# Editing a nanobody against the flagellar protein FliT

The target is the flagellar protein FliT from Rhodocyclales, possibly a single domain of it.

Target sequence: MPHELEHYETMCRISIMMLEAARQNDWTRLGLLEAEVAGLRDHLQALGEAGKPSELSESQRARKRELIQLMLDHDREIRQHTEPWMASMRRLFAGASIEKNLRKAYGTGH

Starting nanobody (VHH): QVQLVESGGGLVQAGGSLRLSCAASGSTSGLVSTGWYRQAPGKQRELVAVIYLLGAKLYADSVEGRSTISSDNAKNTVYLQLSSLKPEDTAVYYCNAQAAGPRGPGTREDYWGQGTQVTVSS

Folding the sequences together gives this model.
């Protein structure tokens, strides 16, 4: 398994856990998982993995595209859960640090 | 509010093995990764290996196949097993842990240990 595809599999697995956390209103867990994905990306850049040429076969490229689409679909549903929670938190706990982290990641923006 | 203490360094002959330990204490519930960096004299500090909360692992090419990172969550301890050691592995090894940052979106807090010396003789 090429390292590139392994990294996409890992990120997709984390995105599934993020979706599960969002569905269960576990906002603390969602915030930790977001930080893990961000850290993973930073470490991959530090190792030089982000710029390496792909040696993927056609079936591996198709899998990569599938993983990317799944992560996009998960992000879309995560946002559907976080928006109502963010509105409630703004009324009760303005400025709370976990709300700030989730708002940056999943807040409404244009 | 996280303290990291490394142990397990020392002098070892080429071809030998060492296990480095990084024990974390304090407010560890927010940690999302723990890893190891090393710095040889006159060189930049480089990432060696990292383990994430969910068990994913990354290794630098220079140690892949010769190292294993693992965690014992009950002890808040992360281990780096180094084998088939070479003189070029001589360095100070630093533990690093990252936590989700409280200061705003996209921030992370880094915690560093004091380092443990690994010296590989030929």
């Amino acid at each position: 398994m090429p390292h590139e595809l392994e990294h996409y599999e890992t990120m997709c697995r984390i995105s599934i856990m993020m979706l599960e956390a969002a569905r269960q209103n576990d906002w603390t867990r969602l915030g930790l998982l977001e930080a893990e994905v961000a850290g993973l990306r930073d470490h991959l850049q530090a190792l030089g993995e982000a710029g390496k040429p792909s040696e993927l076969s056609e079936s591996q490229r198709a899998r990569k595209r599938e993983l990317i689409q799944l992560m996009l679909d998960h992000d879309r549903e995560i946002r559907q859960h976080t928006e109502p929670w963010m509105a409630s938190m703004r009324r009760l706990f303005a400025g709370a640090s976990i709300e700030k982290n989730l708002r940056k990641a999943y807040g409404t923006g244009h | 509010q996280v303290q990291l203490v490394e142990s397990g360094g020392g002098l070892v002959q080429a071809g030998g093995s060492l296990r480095l330990s990084c024990a974390a204490s304090g407010s560890t519930s927010g940690l999302v990764s723990t890893g190891w960096y090393r710095q040889a004299p006159g060189k930049q500090r480089e990432l060696v290996a990292v383990i994430y909360l969910l068990g994913a692992k990354l290794y630098a090419d220079s140690v892949e196949g010769r190292s294993t990172i693992s965690s014992d969550n009950a002890k808040n301890t992360v281990y780096l097993q180094l084998s088939s050691l070479k003189p070029e592995d001589t360095a100070v090894y630093y533990c690093n842990a990252q936590a989700a940052g409280p200061r705003g979106p996209g921030t992370r807090e880094d915690y560093w240990g004091q380092g443990t010396q690994v010296t590989v003789s030929s």

The site is a largely helical surface that mixes leucines with polar and charged side chains. The nanobody begins with CDR2 across target E36, L40 and H43, CDR1 by target L32 and A35, and CDR3 reaching target D42. Numbering runs sequentially along each chain, without an antibody scheme.

Every structure and outcome here is computed rather than measured. Each mutant is compared with the reference, the best design so far.

## V50L

What does a slightly larger side chain do at this CDR2 position?

Result: V50L is predicted to be harmful. Binder V50 rests against target H43, whereas the mutant cannot be placed reliably. There may be too little room for leucine.

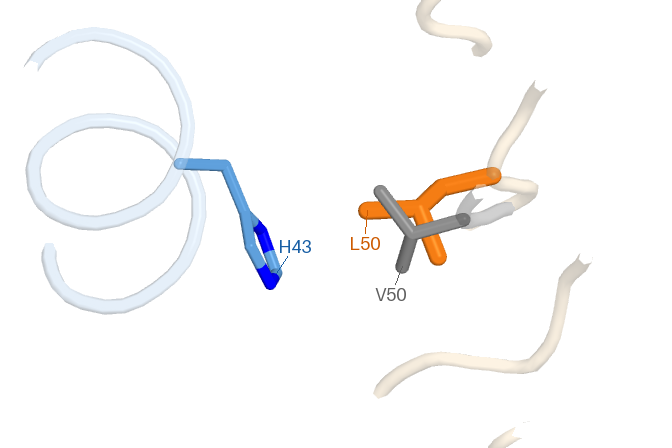
V50L beside target H43, with the old side chain gray, the new one orange and the target blue. The close-ups each come from a single predicted structure, whose polar contacts are dashed; some don't hold up in repeat predictions, and the text doesn't count them.

## G104K

Does a positive charge in place of this CDR3 glycine matter?

Result: Predicted affinity is essentially unchanged, and the edit is not kept. Neither residue makes lasting contact with the target, which probably explains the indifference.

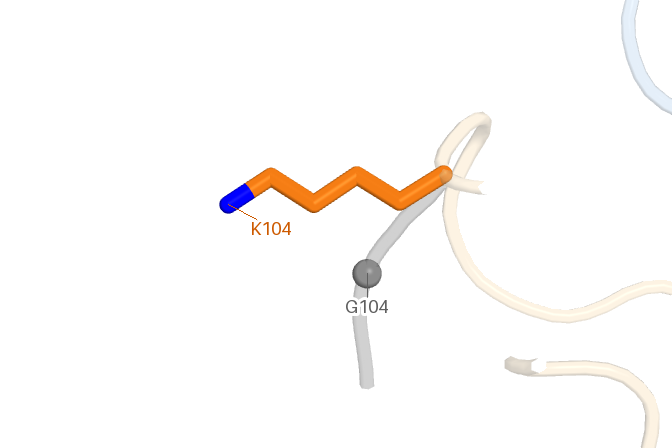
G104K, with the old binder laid onto the new pose and no target residue near enough to draw.

## Y52F+G101Y

What if CDR2 loses a hydroxyl while CDR3 gains an aromatic ring?

Result: The mutant is predicted to bind worse. Binder Y52 lies against target E36, G39, L40 and H43 and hydrogen-bonds to H43, while binder G101 has no stable partner. The new pose is uncertain. Phenylalanine cannot make that hydrogen bond, but either edit could be responsible.

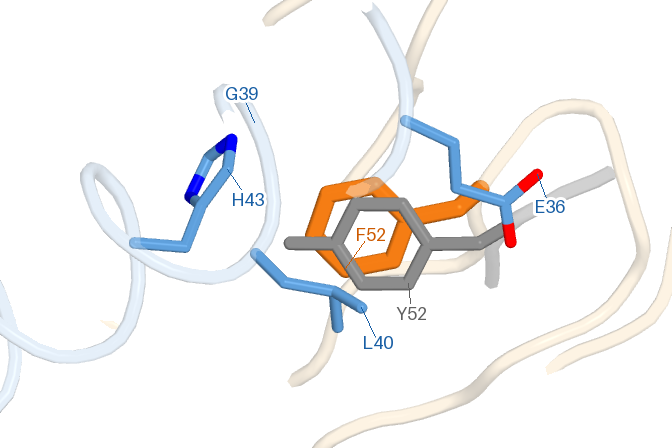
Y52F among target E36, G39, L40 and H43.

## Y52W+L58R

How does CDR2 respond to a larger ring and a new charge?

Result: Predicted affinity falls sharply, and no dependable pose emerges. Binder L58 normally meets target L40, H43, L44 and L47, a mostly nonpolar patch likely to suit arginine poorly. Tryptophan also removes the hydroxyl of binder Y52, so the two effects cannot be separated.

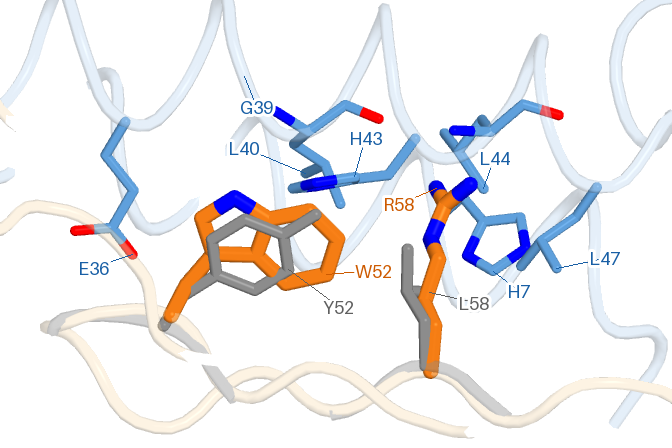
Y52W+L58R laid onto the earlier pose, near target E36, L40, H43, L44 and L47.

## L58W

What happens when this CDR2 position stays hydrophobic but grows?

Result: L58W is predicted to destabilize the complex. Leucine's fit against the target's leucine patch gives way to an uncertain pose. The rigid indole may be too bulky there.

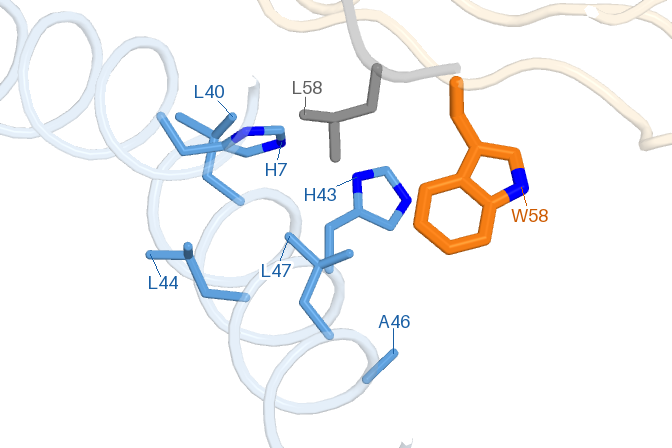
L58W with target H7, L40, H43, L44, A46 and L47.

## L58G

And if the same side chain is removed altogether?

Result: Predicted affinity falls, again without a reliable pose. Glycine offers nothing to cover the target leucines and may loosen the backbone. Together with L58W, this suggests that the patch prefers a medium-sized hydrophobic residue.

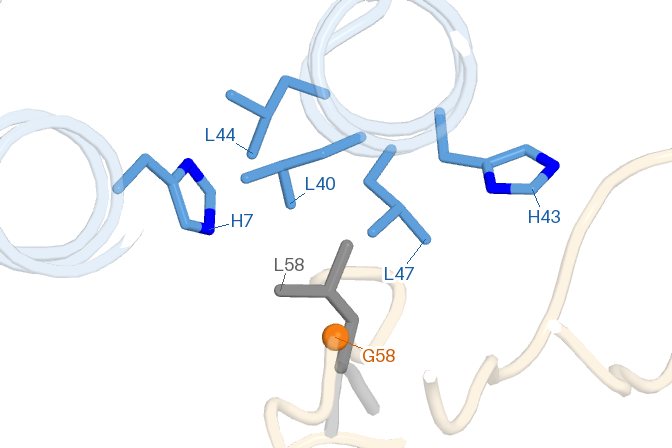
L58G with target H7, L40, H43, L44 and L47.

## Y52R+G104A

What follows from arginine in CDR2 and alanine in CDR3?

Result: The pair is predicted to be harmless, but the nanobody sits differently. Where binder Y52 engages target H43, R52 instead touches target M71 and forms a salt bridge with target D75. Binder A104 gains a backbone hydrogen bond to target Q80. The tie therefore does not show that arginine suits the original site, and the reference stays.

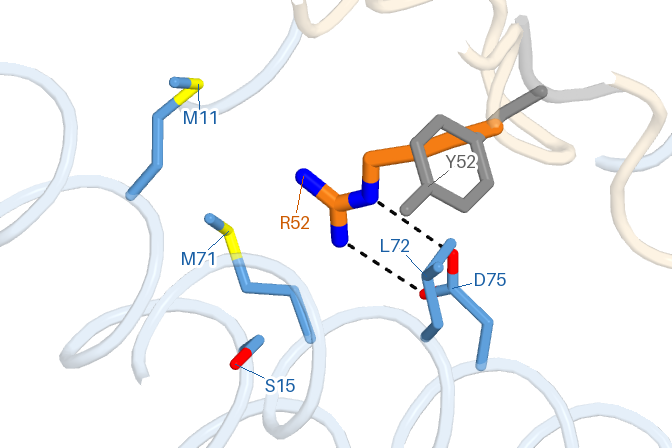
Y52R near target M71, L72 and D75, with the old binder laid onto the new pose.

## V32A

What does trimming this CDR1 valine do?

Result: Predicted affinity rises, and V32A enters the reference. Alanine keeps valine's contacts with target A35 and E36 but gives up target L32, which binder L53 now touches. A smaller side chain may let the neighboring loop settle against the helix.

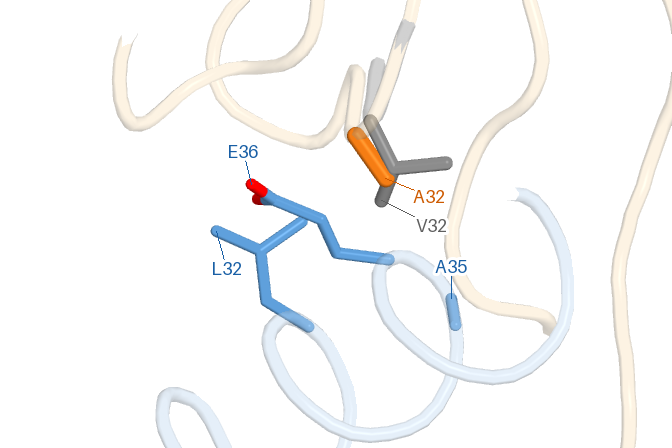
V32A beside target L32, A35 and E36.

## A56S+L58Q

How do two polar replacements in CDR2 fare?

Result: They are predicted to be very harmful, leaving no trustworthy pose. Binder A56 only grazes target T10, while binder L58 covers the leucine patch. Placing glutamine's amide on that patch is a plausible cost, although serine's share is unknown.

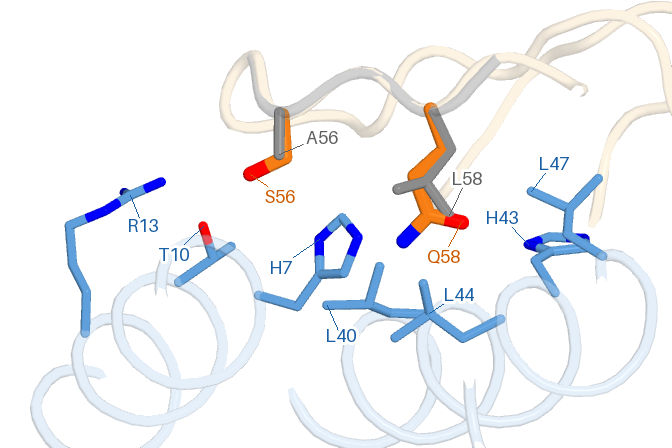
A56S+L58Q laid onto the earlier pose, near target T10, L40, H43, L44 and L47.

## S33L+A100P

What comes of leucine in CDR1 together with proline in CDR3?

Result: This mutant is predicted to bind far worse. Binder S33 just brushes target H43, and binder A100 skims target G31, L32 and A35. These light contacts do not explain so large a loss, and the new pose is unresolved. Crowding by leucine or backbone strain from proline is possible.

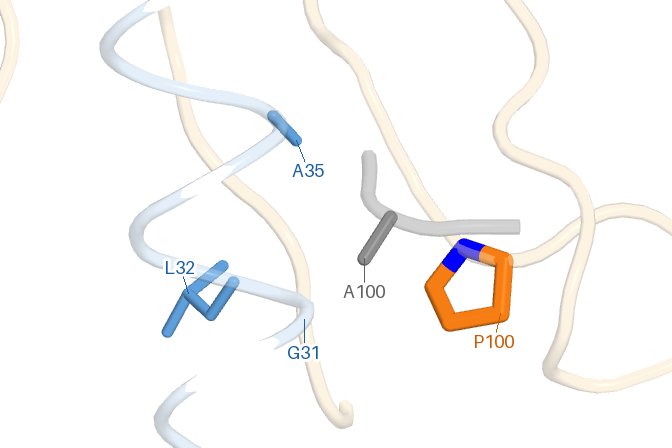
A100P laid onto the earlier pose, beside target G31, L32 and A35.

## Y52F+L53W

What if neighboring CDR2 residues become phenylalanine and tryptophan?

Result: The pair is predicted to destabilize the complex greatly, and its placement is unreliable. Binder Y52 loses the hydroxyl available to target H43, while a bulky ring replaces binder L53, which rests on target L32. Both mutants containing Y52F lose ground, but neither isolates it.

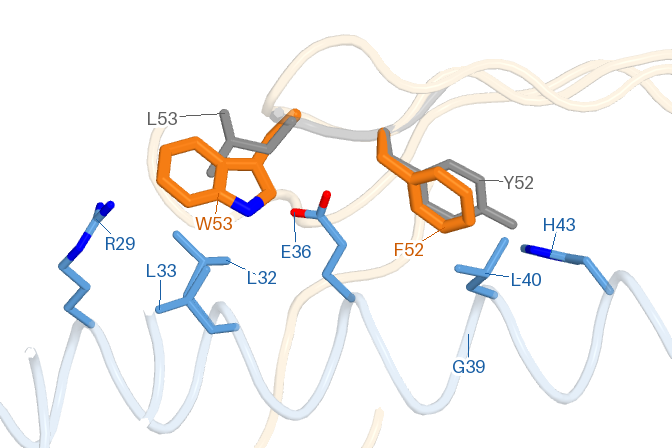
Y52F+L53W laid onto the earlier pose, near target L32, E36, L40 and H43.

## L31M

Does a more flexible hydrophobic residue change things in CDR1?

Result: L31M is predicted to be harmless, with no gain to carry forward. Leucine and methionine alike scarcely reach target L32, so this position seems peripheral.

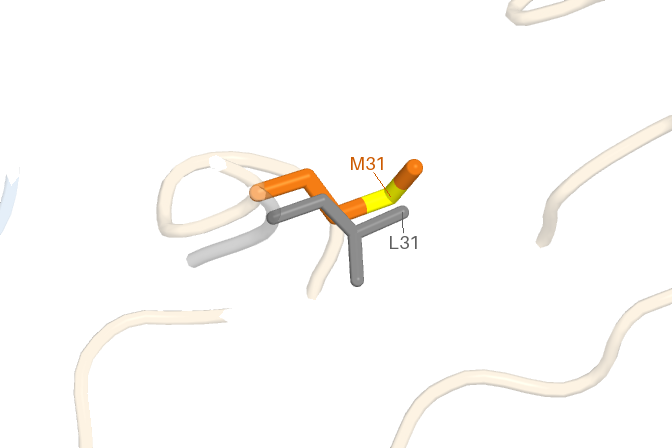
L31M, with no target residue near enough to draw.

## A56Y

What happens when a small CDR2 residue becomes tyrosine?

Result: Predicted affinity rises greatly, and A56Y joins V32A in the reference. Alanine hardly reaches target T10, but tyrosine lies against target H7, T10 and L40 and hydrogen-bonds to H7. Its ring probably fills unused space while offering a polar partner to the histidine. Elsewhere, binder D61 gains a salt bridge with target K52.

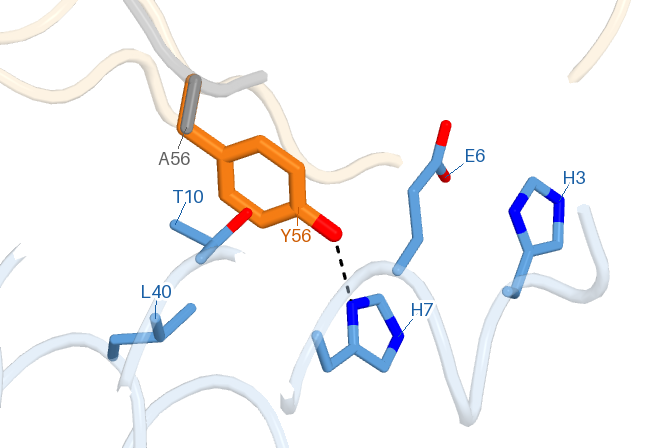
A56Y among target H3, E6, H7, T10 and L40.

## P102L+T107G

How does CDR3 respond to losing a proline and gaining a glycine?

Result: The mutant is predicted to bind worse and is set aside. Binder L102 brushes target G31, where proline has no steady partner, while G107 loses threonine's contact with target N101. Binder Y52 and L54 gain some packing, but L54 loses its backbone hydrogen bond to target E36, and binder A32 and Y56 lose packing against target E36 and H7, respectively. A looser loop may unsettle the wider interface.

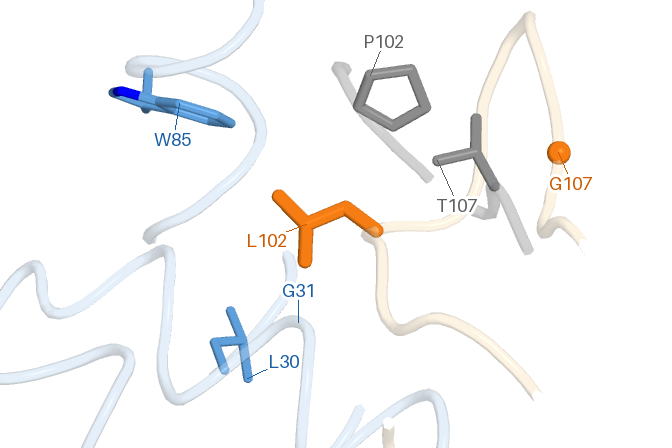
P102L+T107G near target L30, G31 and W85, with the old binder laid onto the new pose.

## Y52L

What does exchanging this CDR2 ring for an aliphatic side chain do?

Result: Predicted affinity falls steeply. Leucine keeps target L40 but loses target E36 and H43, including the hydrogen bond. The pose shifts, binder A32 leaves target A35 and E36, and binder G106 loses its backbone hydrogen bond to target E34. This single edit suggests that tyrosine anchors the pose through its shape and polar tip.

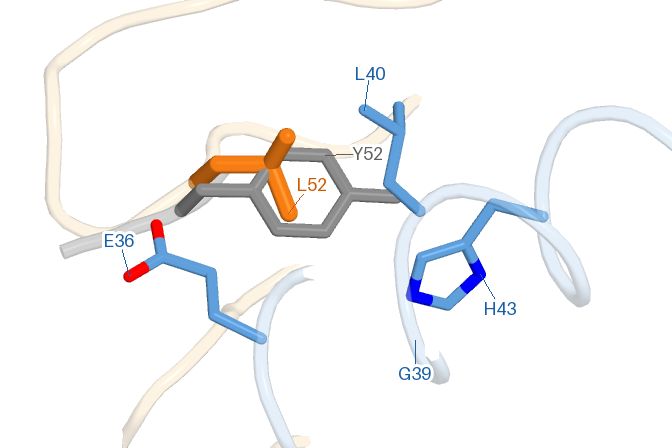
Y52L among target E36, G39, L40 and H43.

## R103G

Does removing a long, charged CDR3 side chain matter?

Result: Predicted affinity holds about level, and the reference keeps arginine. Binder R103 leans on target I98, whereas glycine only skims target I98 and N101. That packing apparently contributes little.

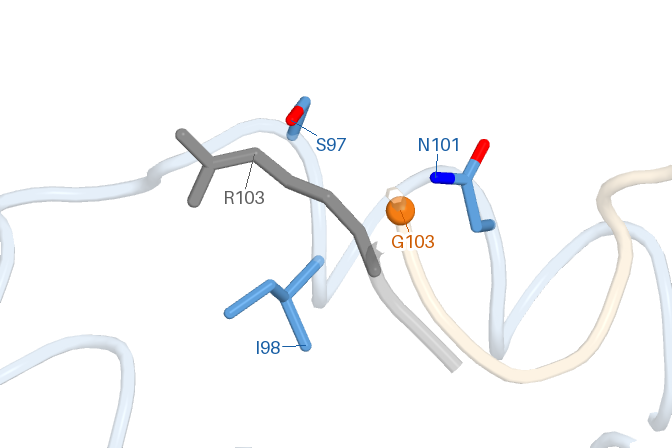
R103G beside target S97, I98 and N101.

## L53P+P105S

What if CDR2 gains a proline while CDR3 loses one?

Result: The pair is predicted to be helpful, and both edits are kept. Binder P53 rests against target E36, replacing leucine's contact with target L32 and its backbone hydrogen bond to E36. Binder S105 gives up proline's contacts with target G31 and L102.

Binder L54 leaves target E36 and gains target R13, binder Y56 adds a hydrogen bond to the backbone of target H7, and binder R103 reaches target W27. Binder G106 loses its bond to target E34. Reshaped loops may account for the net gain, but neither edit can take the credit alone.

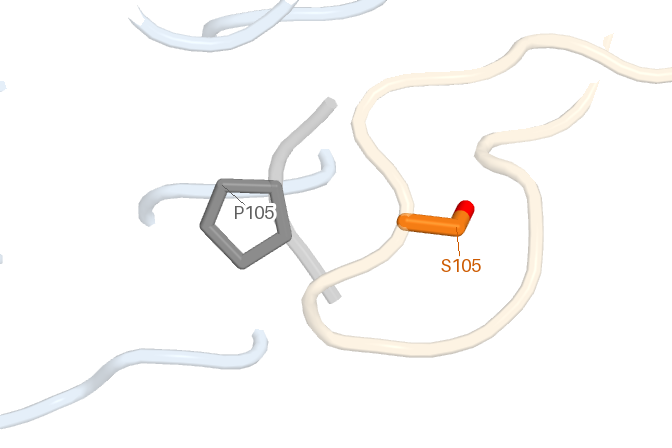
P105S, with the old binder laid onto the new pose and no target residue near enough to draw.

## V32A+L53P+A56Y+P105S

This combination is the best design overall. It is predicted to bind far better than the starting nanobody, and its interface is modelled with confidence.

Final sequence: QVQLVESGGGLVQAGGSLRLSCAASGSTSGLASTGWYRQAPGKQRELVAVIYPLGYKLYADSVEGRSTISSDNAKNTVYLQLSSLKPEDTAVYYCNAQAAGPRGSGTREDYWGQGTQVTVSS

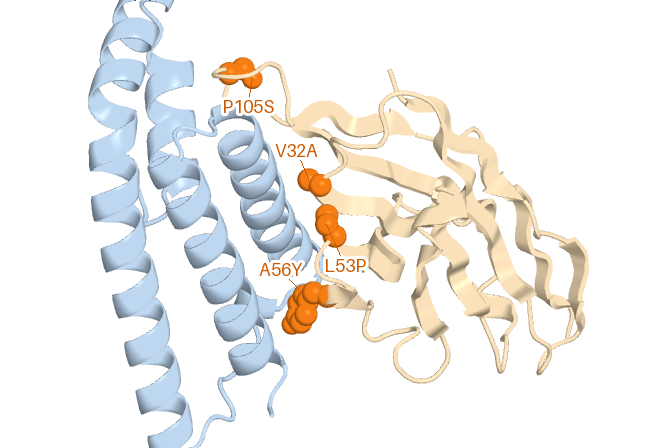
The whole final complex, with the target pale blue, the binder pale orange and the side chains that differ from the start as orange spheres.

## What this target wants from a binder

The predictions favor an interface carried by CDR2. Binder position 52 suits a tyrosine that hydrogen-bonds to target H43, and position 56 suits another that does the same with target H7. Both rings meet target L40. Binder position 58 suits leucine, facing target L40, L44 and L47.

Around this core, the predictions favor compact side chains on the binder: alanine at 32 and valine at 50. Proline at 53 and serine at 105 are supported only as a pair. Binder R108 and D61 form modelled salt bridges with target D42 and K52, respectively, though no edit tests them. Binder positions 31, 103 and 104 tolerate the replacements tried.

The predictions argue against enlarging binder V50, replacing Y52 if this pose is to be kept, or making position 58 very large or very small. Polar residues at 58 also look unfavorable, as do S33L+A100P and P102L+T107G, although that evidence comes only from paired edits.